The target is alkylhydroperoxidase from Sneathiella.

Target sequence: MTWITTIGYEEANSGLKELYDSNAENALPAWKRDVIGLYVSILNACDHDARQQFKKLRAHTADEQQANNILSALETGRPEQVFTGSDLAMLLYTNLLTTRPSQIDENMIDEMRGTGLEDSEILEINQAVAYFSYSNRTILGLGIIEENHIPECAAR

Starting binder sequence: GKLTVEEQKLEVQRVDFRRRVQFLAENGSDPKLVAEFLELIDSPNFDDDLAYFLFKQINKEAMRLANQ

Backbone model:
């Protein structure tokens, strides 16, 4: 038994178009996915993915100062400076699942529900964290570097 | 350069996704769904957004099989 309700058989057997349509309908808003990806990449110190996710985040925010405030809050480990409610709960879960996954417990899931997150949303958050950790570890864990590029070490 | 970090990462992920989809096929996933996953994995437009989508859908199917 899991602590949340997971997907049903019918969702898994949809056709390609139906998979895209169902995913769009039930998926996290793109900005939340981008924020999760940014925070995971910061926590894992994956500079490539952090830059990619911040670029995507800026594309979704009309306010460049807001995007910069988000970046600063996540870089300092203080998401509460920008986020409240369910969004803050999402990022606290993101941090713990990324850095100390064995400390996740049922009480934390209950607290996330208490902020208004549905089980389908908690699953989406869980899978977003898992994907960006996977991407970070692919790059970092295999030593993937830019070929034939001048390093950007002086870019600040 | 010719091979960016993103391109190299996506190629590693493509290989991994094919292996995961083969595991789903061996463990009872619908052949039609398996074929659709493979079509996306082999797409010339495979990018990080598609990798994210596939990662989620492959894992959700694996969780469904595990709950049977």
């Amino acid at each position: 038994m899991t602590w949340i309700t997971t997907i049903g058989y019918e969702e898994a057997n949809s056709g390609l178009k139906e998979l895209y349509d169902s995913n769009a309908e039930n998926a996290l808003p793109a900005w939340k996915r981008d924020v999760i990806g940014l925070y995971v990449s910061i926590l894992n110190a994956c500079d490539h993915d952090a830059r990619q996710q911040f670029k995507k985040l800026r594309a979704h925010t009309a306010d460049e100062q807001q995007a910069n405030n988000i970046l600063s809050a996540l870089e300092t480990g203080r998401p509460e400076q920008v986020f409240t409610g369910s969004d803050l709960a999402m990022l606290l879960y993101t941090n713990l699942l990324t850095t100390r996954p064995s400390q996740i417990d049922e009480n934390m899931i209950d607290e996330m529900r208490g902020t208004g997150l549905e089980d389908s949303e908690i699953l989406e958050i869980n899978q977003a964290v898992a994907y960006f950790s996977y991407s970070n570890r692919t790059i970092l864990g295999l030593g993937i570097i830019e070929e034939n590029h001048i390093p950007e070490c002086a870019a600040r | 350069g010719k091979l960016t970090v993103e391109e190299q990462k996506l190629e590693v992920q493509r290989v991994d996704f094919r292996r995961r989809v083969q595991f789903l096929a061996e463990n009872g996933s619908d052949p039609k769904l398996v074929a659709e996953f493979l079509e996306l994995i082999d797409s010339p437009n495979f990018d990080d957004d598609l990798a994210y989508f596939l990662f989620k859908q492959i894992n959700k199917e694996a969780m469904r099989l595990a709950n049977q």

All structures and binding changes described here are computed predictions, and none has been checked by experiment.

The first candidate changes the binder's L to T at position 33, in helix 2, and predicted affinity is about the same. Leucine rests against the target's L19, while the smaller threonine finds no lasting partner, so this contact appears dispensable. The starting binder remains the template, the design on which new mutations are made until a candidate improves on it.

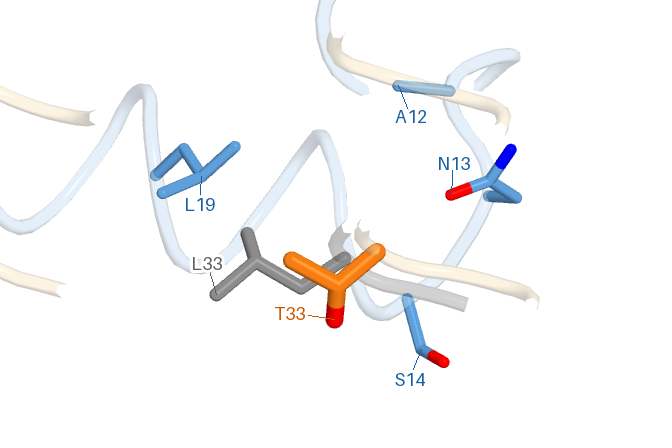
L to T at position 33, with the old side chain in gray, the new one in orange, and target residues A12, N13, S14 and L19 in blue. In every panel, a dashed line is a polar contact in that particular model; the text goes by what most predictions agree on, which may be fewer bonds.

In helix 3, A to I at position 51 is expected to give a weaker binder. Both side chains touch the target's Y131, but the binder's D48 loses its hydrogen bond and packing with that tyrosine. The branched isoleucine may crowd a spot that suits something small, and alanine stays.

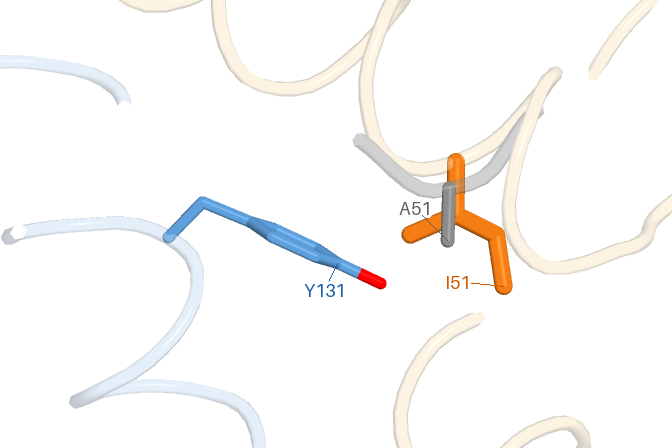
A to I at position 51, beside target Y131.

Changing L to Y at position 3 leaves predicted affinity essentially unchanged. This loop residue only grazes the target, near E146 and E147 as leucine and near E147 as tyrosine. The ring finds little to hold and is not adopted.

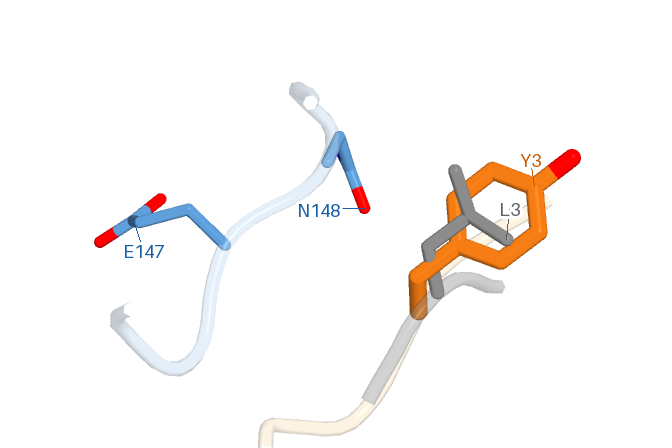
L to Y at position 3, with target E147 and N148.

With F to I at position 53, in helix 3, the candidate is expected to bind about as well as the template. Isoleucine keeps the contacts with target Y20 and N23 and adds L19, suggesting that a nonpolar side chain can serve here without being aromatic. The template keeps phenylalanine.

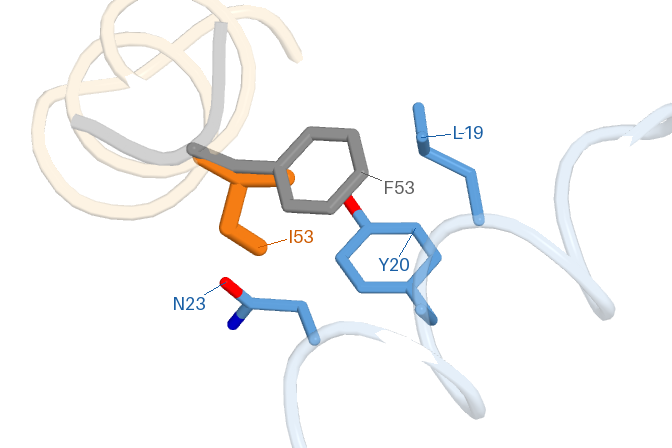
F to I at position 53, facing target L19, Y20 and N23.

Next is K to Y at position 60, also in helix 3, and predicted affinity is higher. Lysine touches target I7 and forms a salt bridge with E124. Tyrosine keeps I7, hydrogen bonds to E124 and also lies against L123 and Q127, while the binder's M63 and N67 gain contacts with target I7. Broader packing seems to outweigh the lost charge pair, and this candidate becomes the template.

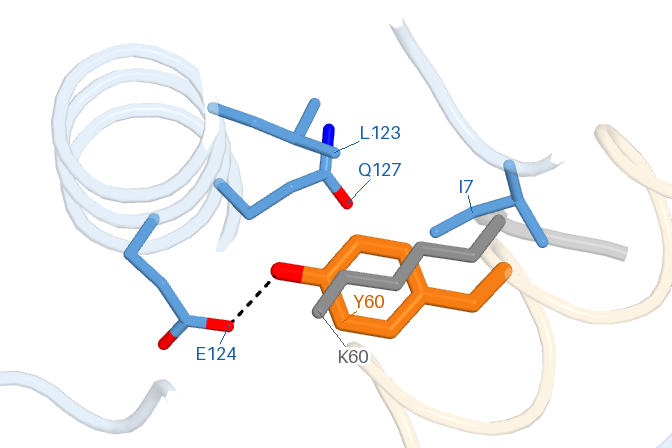
K to Y at position 60, among target I7, L123, E124 and Q127.

Two helix 1 mutations come together, Q to R at position 8 and Q to F at position 13, and the result is expected to be a stronger binder. Arginine stays against target I144 and trades a hydrogen bond to the I145 backbone for a salt bridge with E147. Phenylalanine gives up a hydrogen bond to target Y131 but extends the packing from Y134 alone to Y131, S135 and T138 as well. Either could help, and both enter the template.

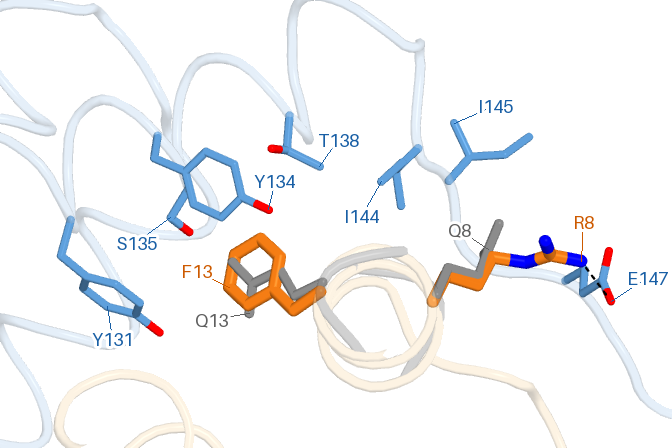
Q to R at position 8 and Q to F at position 13, with target Y131, Y134, S135, T138, I144, I145 and E147.

For V to N at position 5, in helix 1, predicted affinity is lower. Valine nestles among target H48, I139, I144 and I145. Asparagine gains a hydrogen bond to the target's E146 backbone but loses H48 and I139. A polar amide is probably a poor match for this largely greasy patch, so valine remains.

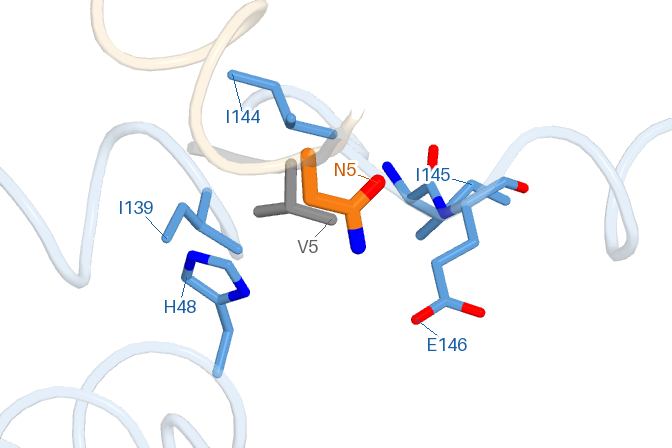
V to N at position 5, with target H48, I139, I144, I145 and E146.

Mutating Y to E at position 52, in helix 3, makes little difference to predicted affinity. Tyrosine lies against target R33, A128 and Y131, whereas glutamate forms a salt bridge with R33 and touches Y131 and F132. The charge pair may compensate for the missing ring. The template is unchanged.

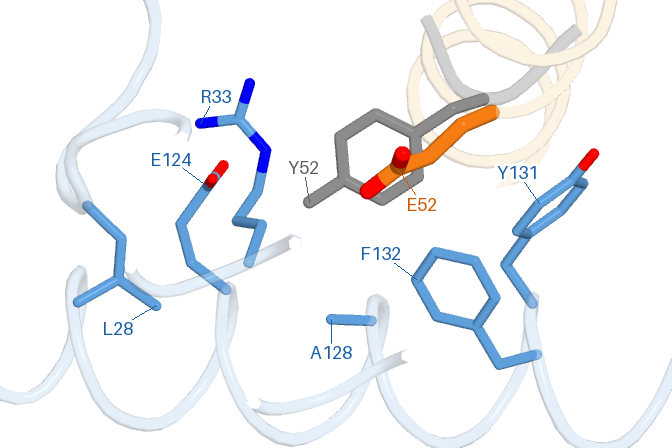
Y to E at position 52, with target residues including R33, A128, Y131 and F132.

A candidate with M to I at position 63, late in helix 3, is expected to be a weaker binder. Methionine reaches target I7 and L123, but isoleucine only skims target T6 and I7. The long, flexible chain seems better able to span this gap, and it is retained.

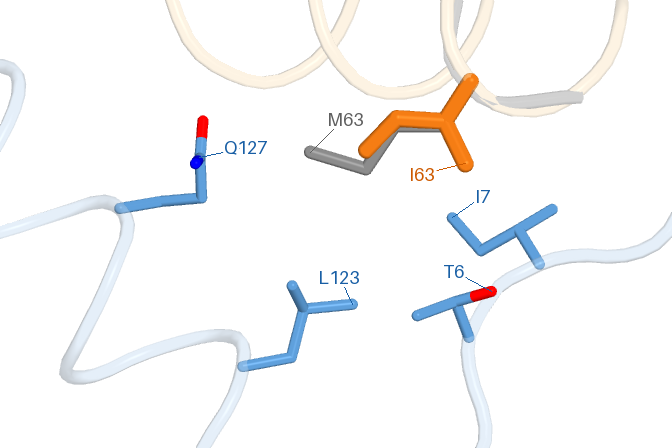
M to I at position 63, near target T6, I7, L123 and Q127.

Back in helix 1, E to T at position 6 gives higher predicted affinity. Both residues hydrogen bond to target H48, but glutamate also puts a negative charge close to the target's D49. Threonine plausibly relieves that repulsion while preserving the bond, and it joins the template.

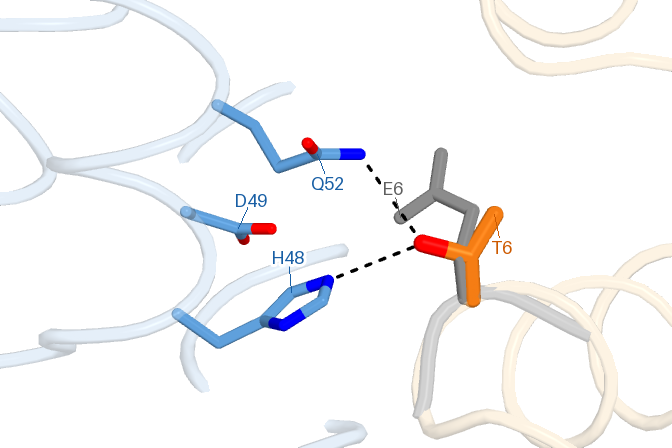
E to T at position 6, beside target H48, D49 and Q52.

After Y to F at position 52, predicted affinity stays about level. Phenylalanine meets the same target residues, R33, A128 and Y131, which suggests the hydroxyl contributes little. Tyrosine stays in the template.

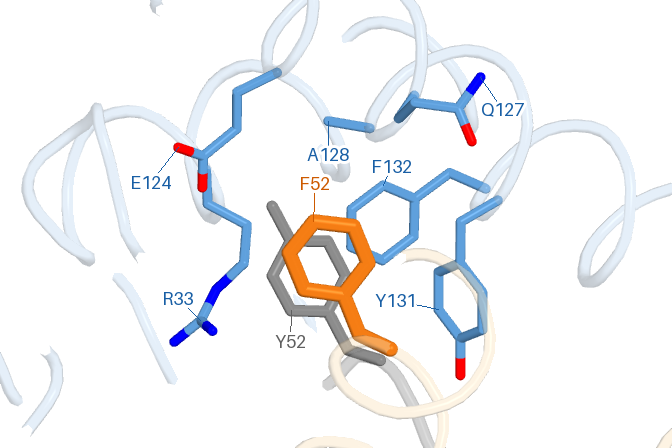
Y to F at position 52, with target residues including R33, A128 and Y131.

The mutation R to Q at position 8 restores the starting residue, and the candidate is expected to bind much like the template. Contact with target I144 persists, and the hydrogen bond to the I145 backbone replaces the E147 salt bridge. This points to the binder's F13 as the main source of the earlier paired gain. Arginine is carried forward.

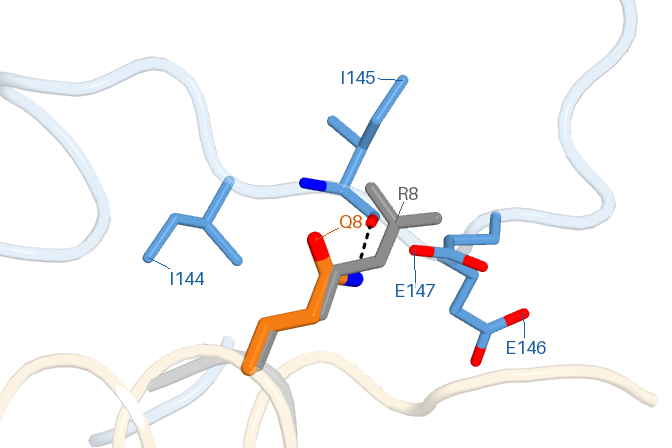
R to Q at position 8, alongside target I144, I145, E146 and E147.

Combining V to I at position 12 with Y to R at position 60 makes predicted affinity far lower. In helix 1, isoleucine keeps target T138 and adds I144. Arginine hydrogen bonds to target S22 but abandons tyrosine's contacts with I7, L123, E124 and Q127, and the binder's M63 loses its packing too. That makes position 60 the likelier cause, although neither mutation is tested alone. Both are discarded.

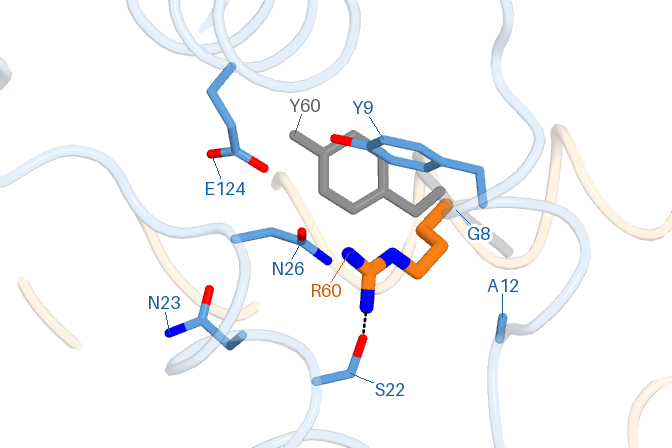
Y to R at position 60, with target residues including Y9, S22, N23 and E124.

Another candidate pairs D to S at position 16 with F to Q at position 53, and it is expected to be a weaker binder. Serine preserves the hydrogen bond from helix 1 to target Y134. Glutamine loses the hold on target L19, Y20 and N23, and the binder's K56 no longer bonds to N23. Since isoleucine is tolerated at 53, lost nonpolar packing is a reasonable explanation, though serine may share the blame. Neither is kept.

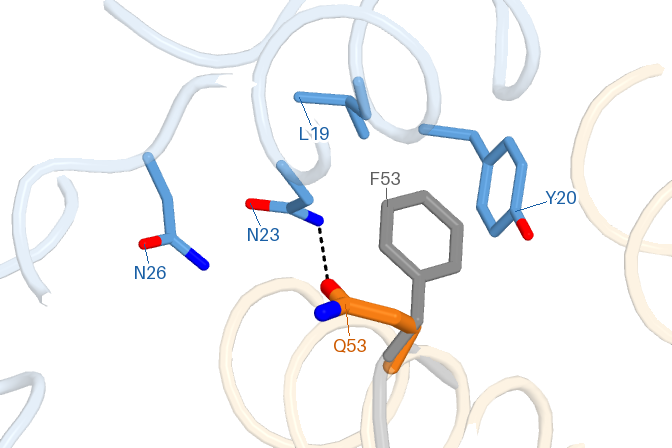
F to Q at position 53, facing target L19, Y20, N23 and N26.

Going from T to S at position 6 barely moves predicted affinity. Serine loses the hydrogen bond to target H48 and only brushes H48 and Q52. The earlier gain here therefore probably owes more to removing glutamate's charge than to anything special about threonine, which stays.

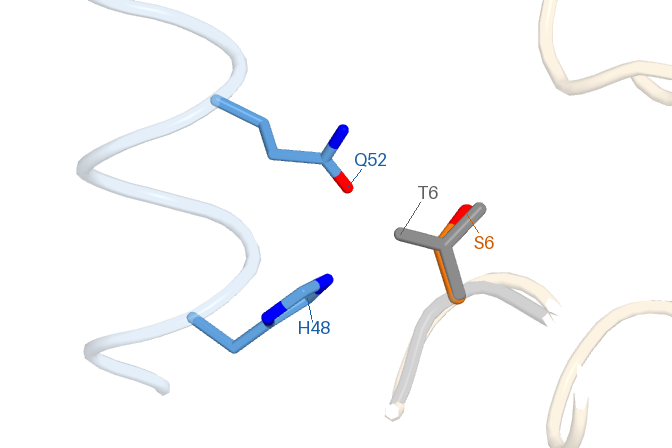
T to S at position 6, near target H48 and Q52.

In the opening loop, K to Y at position 2 is expected to give a comparable binder. Lysine hardly reaches target E146 and E147, while tyrosine lies against both, touches N148 and hydrogen bonds to E146. The contacts do not explain the lack of a gain, and the template keeps lysine.

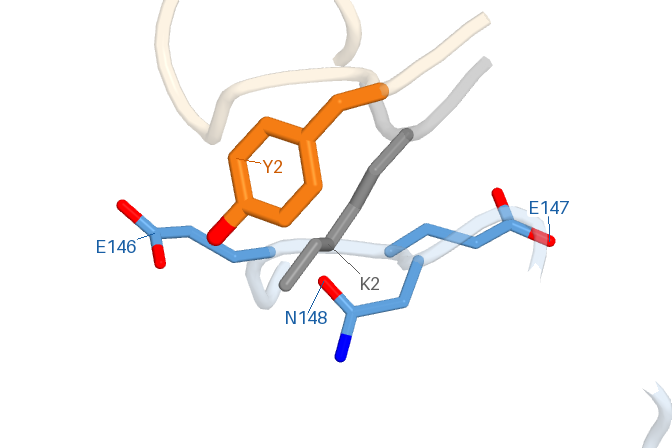
K to Y at position 2, with target E146, E147 and N148.

With F to D at position 13 and F to D at position 55, predicted affinity is much lower. From helices 1 and 3, the two rings together cover target A130, Y131, Y134, S135 and T138. Aspartate at 13 retains only Y134, adding a hydrogen bond to it, and aspartate at 55 retains only Y131. The binder's K9 and D16 also lose polar links. Small charged groups likely suit this aromatic surface poorly, but the loss cannot be divided between them, and both are rejected.

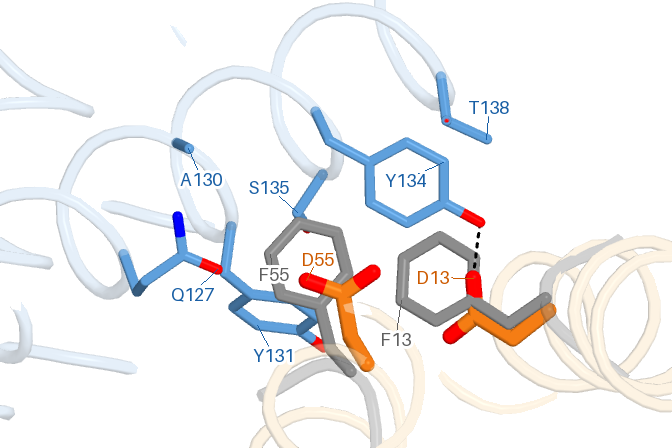
F to D at positions 13 and 55, with target Q127, A130, Y131, Y134, S135 and T138.

The best design carries E to T at position 6, Q to R at position 8, Q to F at position 13 and K to Y at position 60. Its predicted affinity is far higher than the starting binder's, and its interface is modelled with confidence.

Final binder sequence: GKLTVTERKLEVFRVDFRRRVQFLAENGSDPKLVAEFLELIDSPNFDDDLAYFLFKQINYEAMRLANQ

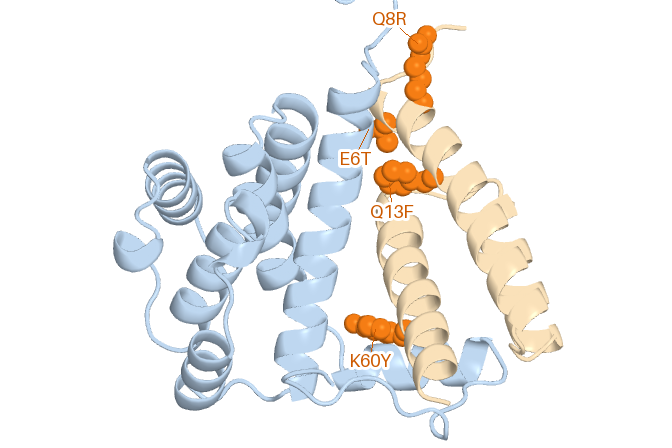
The final complex, with the target in pale blue, the binder in pale orange and the side chains that differ from the start as orange spheres.

Against this target, the predictions favor broad, mostly nonpolar packing from helices 1 and 3. That means aromatic rings at binder positions 13 and 55 against target Y131 and Y134, and tyrosine at 60 with a long methionine at 63 against target I7 and L123. They also favor valine at 5 beside target I139 and I144, a small residue at 51, and a nonpolar one at 53 facing target L19 and Y20. Position 6, near the target's D49, fares better with a small neutral side chain.

Binder positions 2, 3, 8, 33 and 52 tolerate the substitutions tried, and extra contacts from the opening loop bring no predicted benefit. The changes to avoid are added bulk at 51, a shorter branched chain at 63, a polar amide at 5 and negative charge at 6. On the less direct evidence of paired mutations, the predictions also disfavor trading the rings at 13, 53, 55 and 60 for charged or strongly polar side chains.